A helical minibinder against an octopus MIB2-like protein

The surface this binder covers is built from two mostly helical stretches of the target. One presents a histidine and a valine among several basic side chains, with a glutamate in the adjoining loop. The other carries acidic residues, a methionine and a phenylalanine, and is interrupted by a short loop bearing a serine and a tyrosine. The target is E3 ubiquitin-protein ligase MIB2-like isoform X3 from Octopus vulgaris, and the sequence used here may be a single domain of it.

Target sequence: MFISVRPKVEDKASQTEAQPLDILTLEVKHLHRVSKKLAGKWQQLGRELEITQDDLEIIKIDHSYSVMEQGFQMLLKWFRGCDPAKRTPQTLKEALDETECYTAAECLLSDFS

The starting design, a minibinder of 75 residues: NIIIILIIITLIIIKILEIYMHYLDDAYYQRQEEKEEKNKEEEDKEFEEYLAPKEKASALYRFYKRIYIILLLLA

A model of the two together, with the target as the first chain:
Amino acid sequence: MFISVRPKVEDKASQTEAQPLDILTLEVKHLHRVSKKLAGKWQQLGRELEITQDDLEIIKIDHSYSVMEQGFQMLLKWFRGCDPAKRTPQTLKEALDETECYTAAECLLSDFS
Amino acid sequence: NIIIILIIITLIIIKILEIYMHYLDDAYYQRQEEKEEKNKEEEDKEFEEYLAPKEKASALYRFYKRIYIILLLLA
Repeated sequence: MFISVRPKVEDKASQTEAQPLDILTLEVKHLHRVSKKLAGKWQQLGRELEITQDDLEIIKIDHSYSVMEQGFQMLLKWFRGCDPAKRTPQTLKEALDETECYTAAECLLSDFS
Repeated sequence: NIIIILIIITLIIIKILEIYMHYLDDAYYQRQEEKEEKNKEEEDKEFEEYLAPKEKASALYRFYKRIYIILLLLA
């Protein structure tokens, strides 16, 4: 048990611990990078982030020229409207995982490592 | 007649704004794909220089789309 203490410290938790997601500040540039990886799942993610279906439809119409922009604008709406306590990379990461947006979740984590 | 002309002009403006926003996106993504070593201040500056004109163009795009709908209702 002697040597394995070092490897345990280096597990996934230690990487997160060096850049803990629940205390890091989420910025607009992180939302923009995540939106690149959402593609058609942006509406599912928006519902997970508790954006109303009516607002999702407005975003779709207002930014009909680009699906990526629709996703970015959805994330911005969440970012500007959510509780400051929930405006964290951890909250966004959990929503991405729940909607199976794993590529976007990986992208988000890389911005904080 | 004049309403129809205004509709055509509005659609042209909307299309020009779409092309401009795609250009802004493509120019930004091209720089990011080059994978240059940049400090955090330079990355943030590039993002803000991209985002500011993009947000203005997006606001005008939404405004003219609403003008288009109003003109259709008047037609």

All the structures and outcomes that follow are predictions from a structural model, plausible but never checked by experiment.

The binder meets the target with two helices. The first runs past the target's Tyr65, His32 and Lys36, while the second reaches from the target's Lys29, across Phe72 and Glu69, to Asp62. Each round makes one or two substitutions in the best design so far, which we will call the reference.

Round 1 makes the substitution Y61W in the second helix, and it comes out behind the starting design in the prediction. The binder's Tyr61 hydrogen-bonds to Ser64 and rests against Tyr65 in the target's loop. Tryptophan keeps an aromatic face but is larger and has no hydroxyl. The variant cannot be placed on the target with confidence, so we can only infer that the bulk or the missing hydroxyl is a cost in this setting.

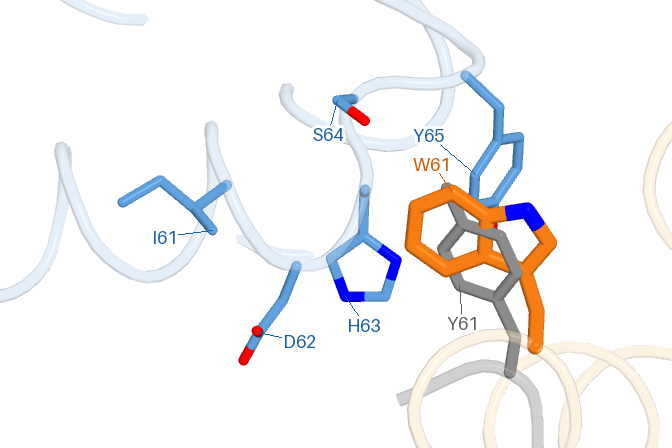
Y61W beside target residues Ile61 to Tyr65, with the old side chain in gray, the new one in orange and the target's residues in blue. Each close-up shows one of several predicted models, with close polar atoms joined by dashes; the discussion ignores those that don't recur across predictions.

In round 2, K65L is predicted to diminish binding sharply. The binder's Lys65, one turn further along the same helix, hydrogen-bonds to the target's Ser64 and to the backbone of its Ile61. A leucine side chain can make neither bond, and no reliable binding mode emerges. A purely hydrophobic group probably suits this polar spot poorly.

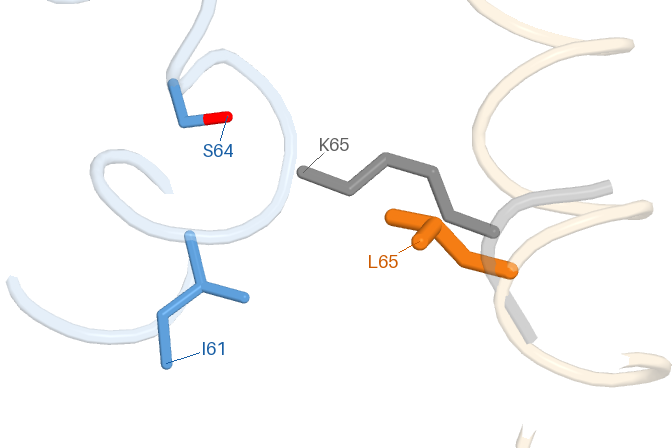
K65L with the target's Ile61 and Ser64.

Round 3 combines E18I in the first helix with L51V in the second, and predicted affinity falls steeply. In the reference, the binder's Glu18 lies against the target's Tyr65, and its Leu51 against the target's Phe72. Both replacements branch at the beta carbon, which helices tend to accommodate less well, and valine has less reach than leucine. The modelled complex becomes uncertain, and the loss cannot be assigned to either substitution.

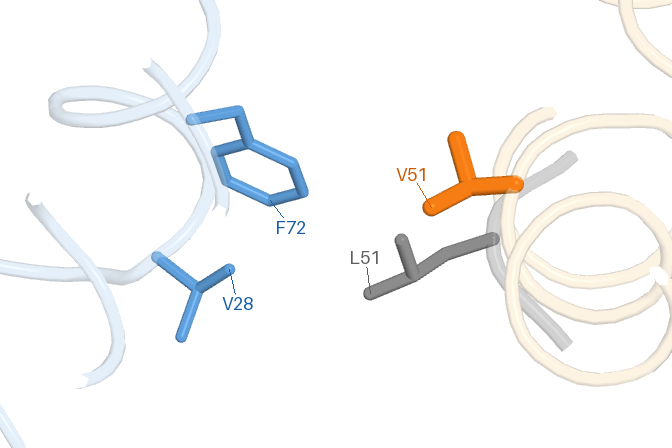
L51V near the target's Val28 and Phe72, with the variant laid onto the earlier design's pose.

Round 4 pairs L51F with R62Y, a combination predicted to be very damaging. Both sit in the second helix, where Leu51 touches the target's Phe72 and Arg62 lies along the target's Asp62 and His63. A phenylalanine ring may crowd the first site, while tyrosine removes a positive charge next to an aspartate. Either could explain why the variant finds no convincing position.

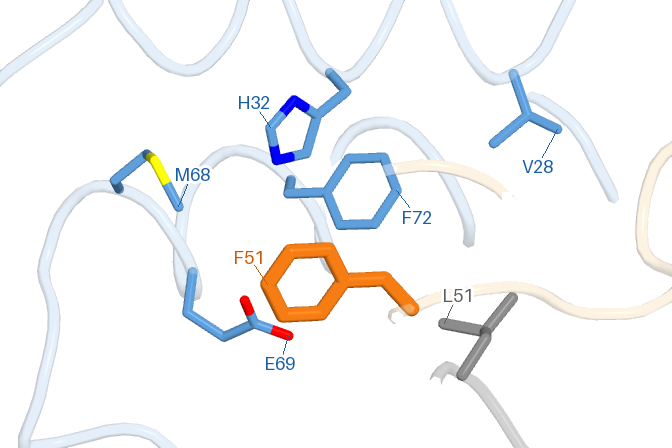
L51F among the target's Val28, His32, Met68, Glu69 and Phe72.

With M21I, round 5 comes out far behind in the prediction. Met21, in the binder's first helix, joins Glu18 and Tyr61 around the target's Tyr65. Methionine is long and flexible enough to mould itself to a ring, whereas isoleucine holds its bulk near the backbone. There is no dependable structure for the variant, but the result suggests that being hydrophobic is not enough here.

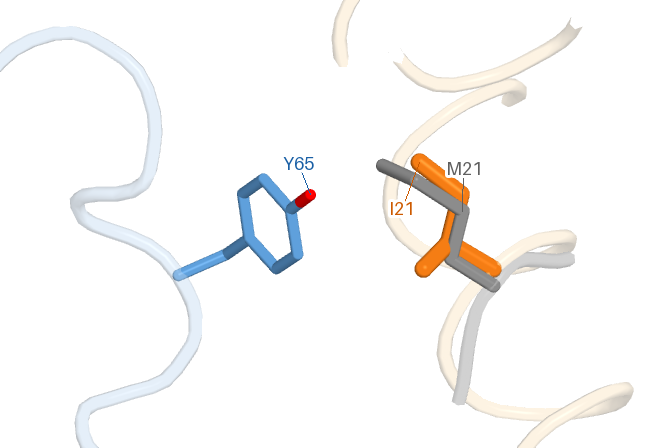
M21I next to the target's Tyr65.

Round 6 makes E18H and K65L together, and again predicted affinity falls a long way. The binder changes a side chain that leans on the target's Tyr65 and gives up the amine that bonds to the target's Ile61 and Ser64, leaving its placement unresolved. Since K65L alone already brings a large predicted loss, we learn little about histidine at position 18.

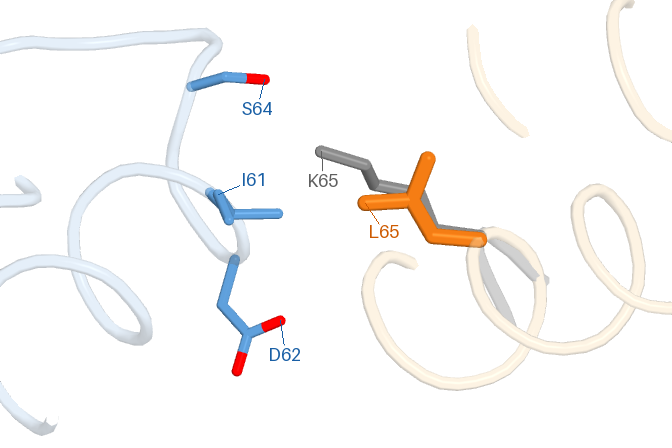
K65L near the target's Ile61, Asp62 and Ser64, with the variant superimposed on the earlier design's pose.

F47L, in round 7, is predicted to be strongly damaging. Phe47 projects from the binder's second helix onto the target's Val28, Lys29 and His32. Its broad, flat ring can cover all of these neighbours at once. Leucine is smaller and not planar, and its failure to give a well-defined complex may reflect poorer coverage of that patch.

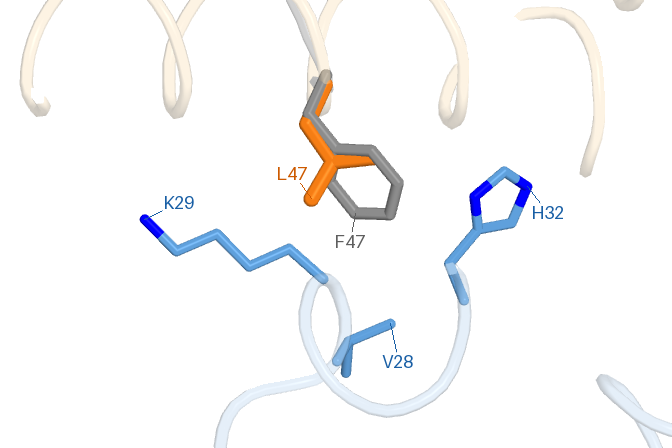
F47L overlaid on the earlier design's pose, with the target's Val28, Lys29 and His32.

Round 8 tries K40R, which is predicted to diminish binding. The binder's Lys40, in the second helix, sits close to the target's Lys29, so like charges face each other. Arginine retains that charge on a larger group and presumably leaves the repulsion in place. Why it does worse than lysine is unclear, as its contacts cannot be trusted. The starting design is still the reference.

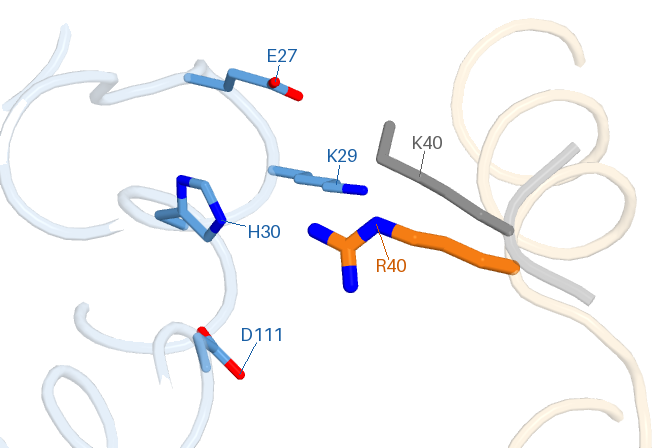
K40R with the target's Glu27, Lys29, His30 and Asp111.

Round 9 tries K40E, which is predicted to boost binding greatly. Where the binder's lysine faced a like charge, Glu40 now forms a salt bridge with the target's Lys29. The likely reason for so large a gain is that one substitution both removes a repulsion and supplies an attraction. The target's Glu27 is also nearby, but the pairing with the lysine appears to outweigh it. This variant becomes the reference.

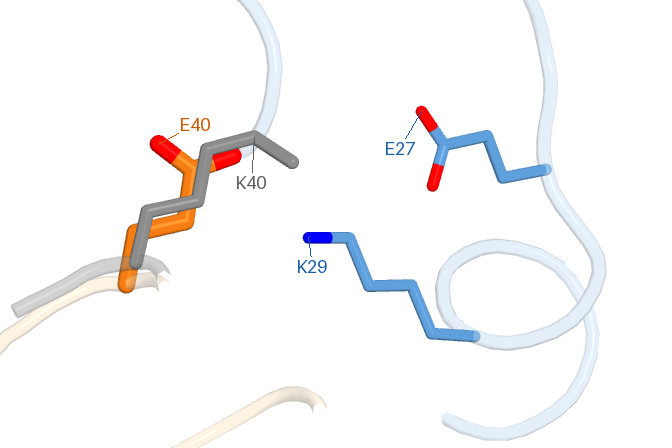
K40E with the target's Glu27 and Lys29.

In round 10, R62H comes out well behind the new reference in the prediction. The binder's Arg62 lies against the target's Asp62 and His63, whereas the histidine variant has no clear docking arrangement. Histidine is shorter and mostly uncharged at neutral pH, so this position probably benefits from reach, from positive charge beside the aspartate, or from both.

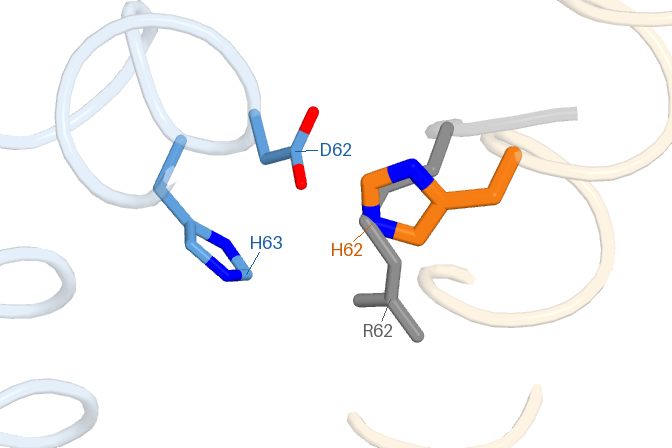
R62H beside the target's Asp62 and His63.

Round 11 introduces Y29D in the first helix, and predicted affinity rises. The binder's Tyr29 was in contact with the target's His32, Lys36 and Met68. Asp29 trades that packing for a salt bridge with Lys36. It seems that a complementary charge is worth more at this position than the surface a ring covers, which fits the basic character of this target helix. The reference now carries K40E and Y29D.

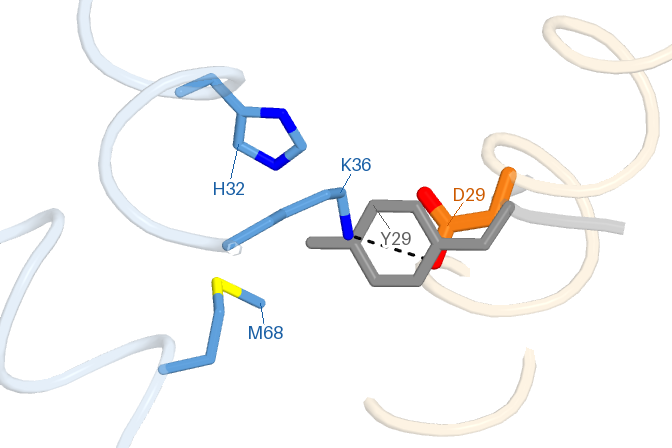
Y29D with the target's His32, Lys36 and Met68.

Round 12 combines Y61W with Y68D, both in the second helix, and the pair is predicted to be advantageous. The binder's Trp61 keeps the contact with the target's Tyr65 and adds packing against its Asp62, but loses the hydrogen bond to its Ser64. The binder's Lys65 also loses its bonds to the target's Ser64 and Ile61 backbone, so those bonds are dispensable in this design. Binder position 68 makes no persistent contact with the target as either tyrosine or aspartate.

Recall that Y61W alone came out behind in round 1. The difference could lie in Y68D, or in the acidic substitutions gained since, which may hold the binder well enough for the larger ring to settle. The contacts do not decide between these readings. Both substitutions join the reference.

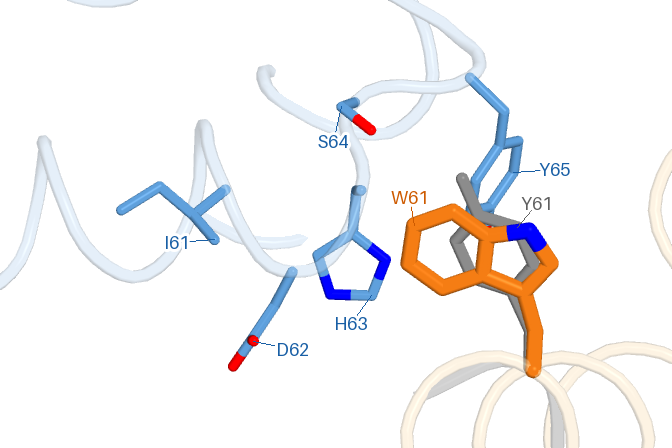
Y61W alongside target residues Ile61 to Tyr65.

In round 13, E40K and R62Q together are predicted to diminish binding severely. The first replaces the binder's salt bridge to the target's Lys29 with a like charge. The second removes the charge of the binder's Arg62, which in this reference rests on the target's Asp62. Both plausibly spoil the electrostatic match, but the variant is too poorly defined to show how, and their shares cannot be separated.

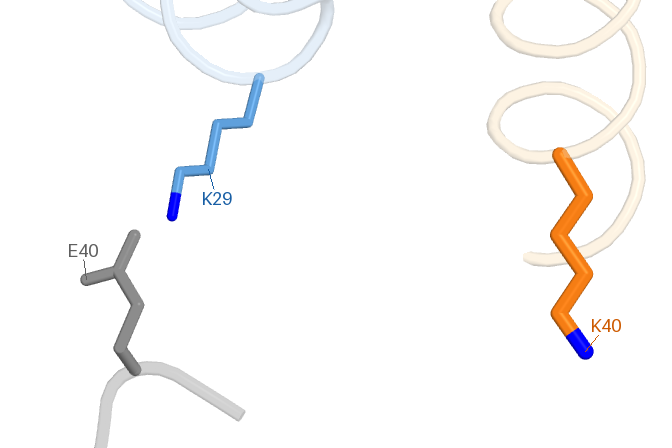
E40K near the target's Lys29, with the variant placed on the earlier design's pose.

Predicted affinity falls heavily with L51E in round 14. The binder's Leu51 makes a nonpolar contact with the target's Phe72, and with glutamate there no credible complex is found. Pressing a carboxylate against a phenyl ring would mean shedding water for little return, so this site probably needs a hydrophobic partner.

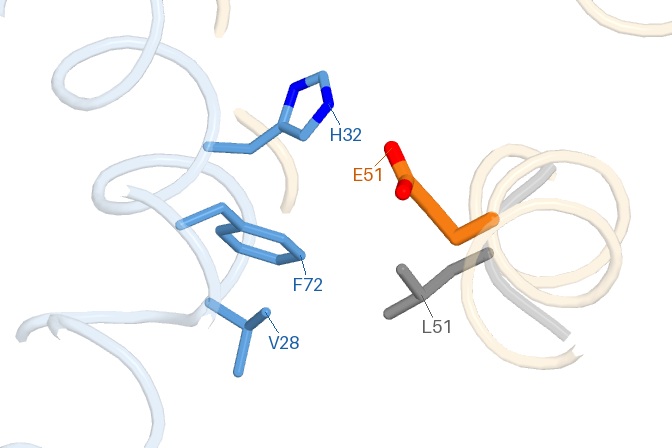
L51E laid onto the earlier design's pose, with the target's Val28, His32 and Phe72.

Round 15 makes Y28L in the first helix and comes out far behind in the prediction. The binder's Tyr28 lies against the target's His32, as do Phe47 and Tyr50 from the other binder helix. With leucine the binding mode becomes uncertain. The result echoes F47L and suggests that this histidine is better served by rings than by smaller aliphatic groups.

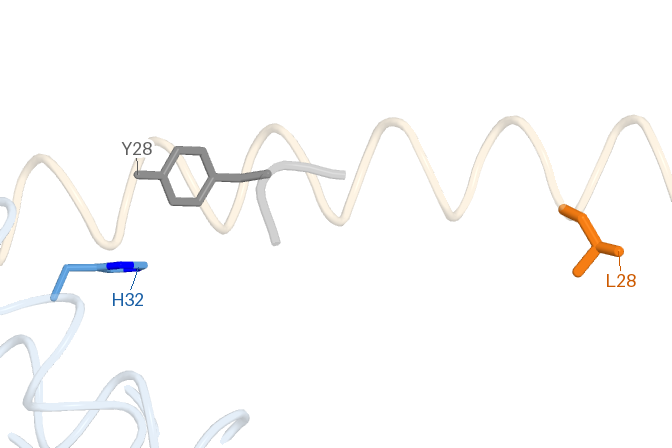
Y28L beside the target's His32, with the variant superimposed on the earlier design's pose.

The substitution in round 16, K54F, is predicted to be highly damaging. Lys54, in the binder's second helix, forms a salt bridge with the target's Glu69. Phenylalanine cannot replace it, and the variant is not reliably positioned. The binder's Asp25 is also close to that glutamate, so removing the lysine may leave neighbouring acids with nothing to offset their repulsion.

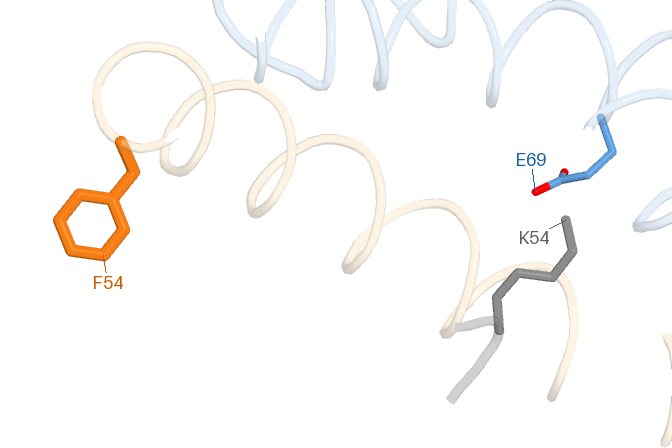
K54F overlaid on the earlier design's pose, next to the target's Glu69.

Round 17 tests F47I, and predicted affinity falls sharply. Isoleucine replaces the binder's ring over the target's Val28, Lys29 and His32, and like leucine it yields no trustworthy complex. Different aliphatic residues have now fared badly in different references, which strengthens the inference that the size and flatness of phenylalanine matter.

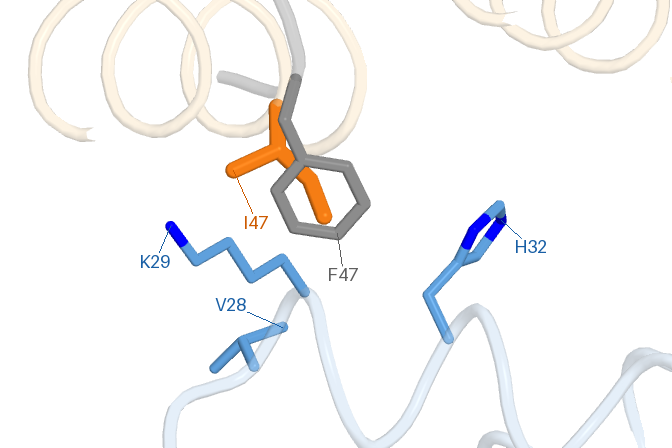
F47I with the target's Val28, Lys29 and His32.

Round 18 makes E40K on its own, and it is predicted to diminish binding greatly. The binder's Glu40 pairs with the target's Lys29 while sitting near the target's Glu27. A lysine might in principle pair with that glutamate instead, but no settled arrangement appears. This mirrors round 9, and shows that E40K is enough for a large predicted loss without the R62Q of round 13.

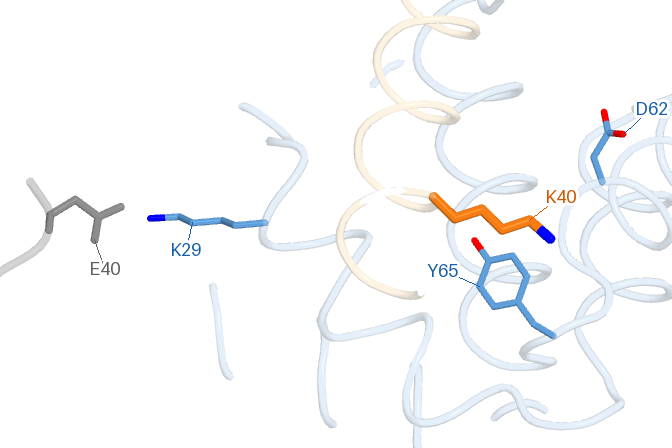
E40K on the earlier design's pose, with the target's Lys29, Asp62 and Tyr65.

In round 19, E40R with K54Q comes out a long way behind in the prediction. Arginine puts a positive charge back near the target's Lys29, and glutamine removes the charged partner of the target's Glu69. The variant's place on the target is uncertain. Losing either salt bridge could be responsible, and the reference is unchanged.

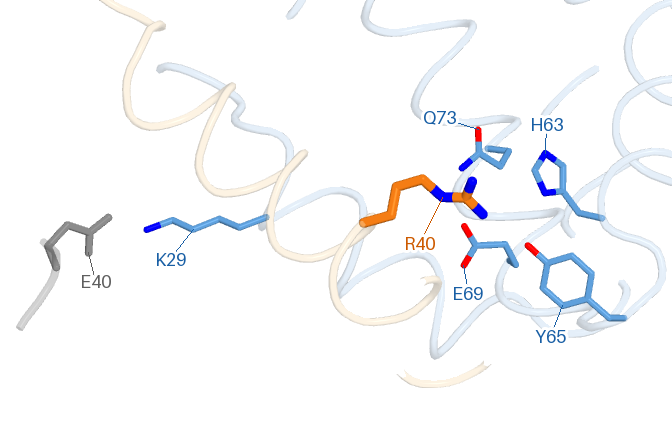
E40R with target residues including Lys29, Tyr65 and Glu69, the variant laid onto the earlier design's pose.

The best design overall is the one from round 12, carrying Y29D, K40E, Y61W and Y68D. It comes out far ahead of the start in the prediction, and its interface is modelled with confidence. Some unchanged binder residues also have contacts they lacked at the start: Glu43 forms salt bridges with the target's Lys29 and Arg33, Glu55 pairs with the target's Arg80, and Ser58 hydrogen-bonds to the target's Tyr65.

Final sequence: NIIIILIIITLIIIKILEIYMHYLDDAYDQRQEEKEEKNEEEEDKEFEEYLAPKEKASALWRFYKRIDIILLLLA

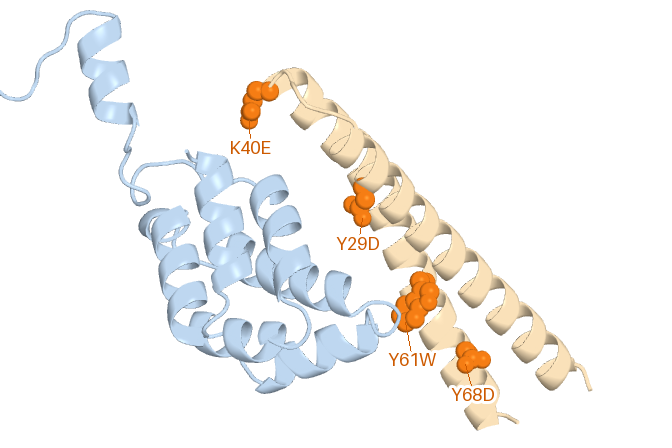
The whole final complex, with the target in pale blue, the binder in pale orange and the side chains that differ from the start as orange spheres.

The predictions favor a binder whose charges match this target patch by patch. Opposite the target's Lys29, Arg33 and Lys36 they favor acids, above all at binder position 40 and also at 29, accompanied by the binder's Glu43 and Asp44. Opposite the target's Glu69 and Asp62 they favor long basic side chains, the binder's Lys54 and Arg62, with Arg66 adding a salt bridge that no round tests. For packing, they favor aromatic rings at binder positions 28 and 47 around the target's His32, leucine at 51 against its Phe72, and a flexible methionine at 21 against its Tyr65. Tryptophan at binder position 61 is favored only in the company of the other retained substitutions. The things to avoid in the binder are a positive charge at 40, an acid at 51, smaller aliphatic residues at 28 or 47, isoleucine at 21, histidine at 62, and hydrophobic replacements for the lysines at 54 and 65.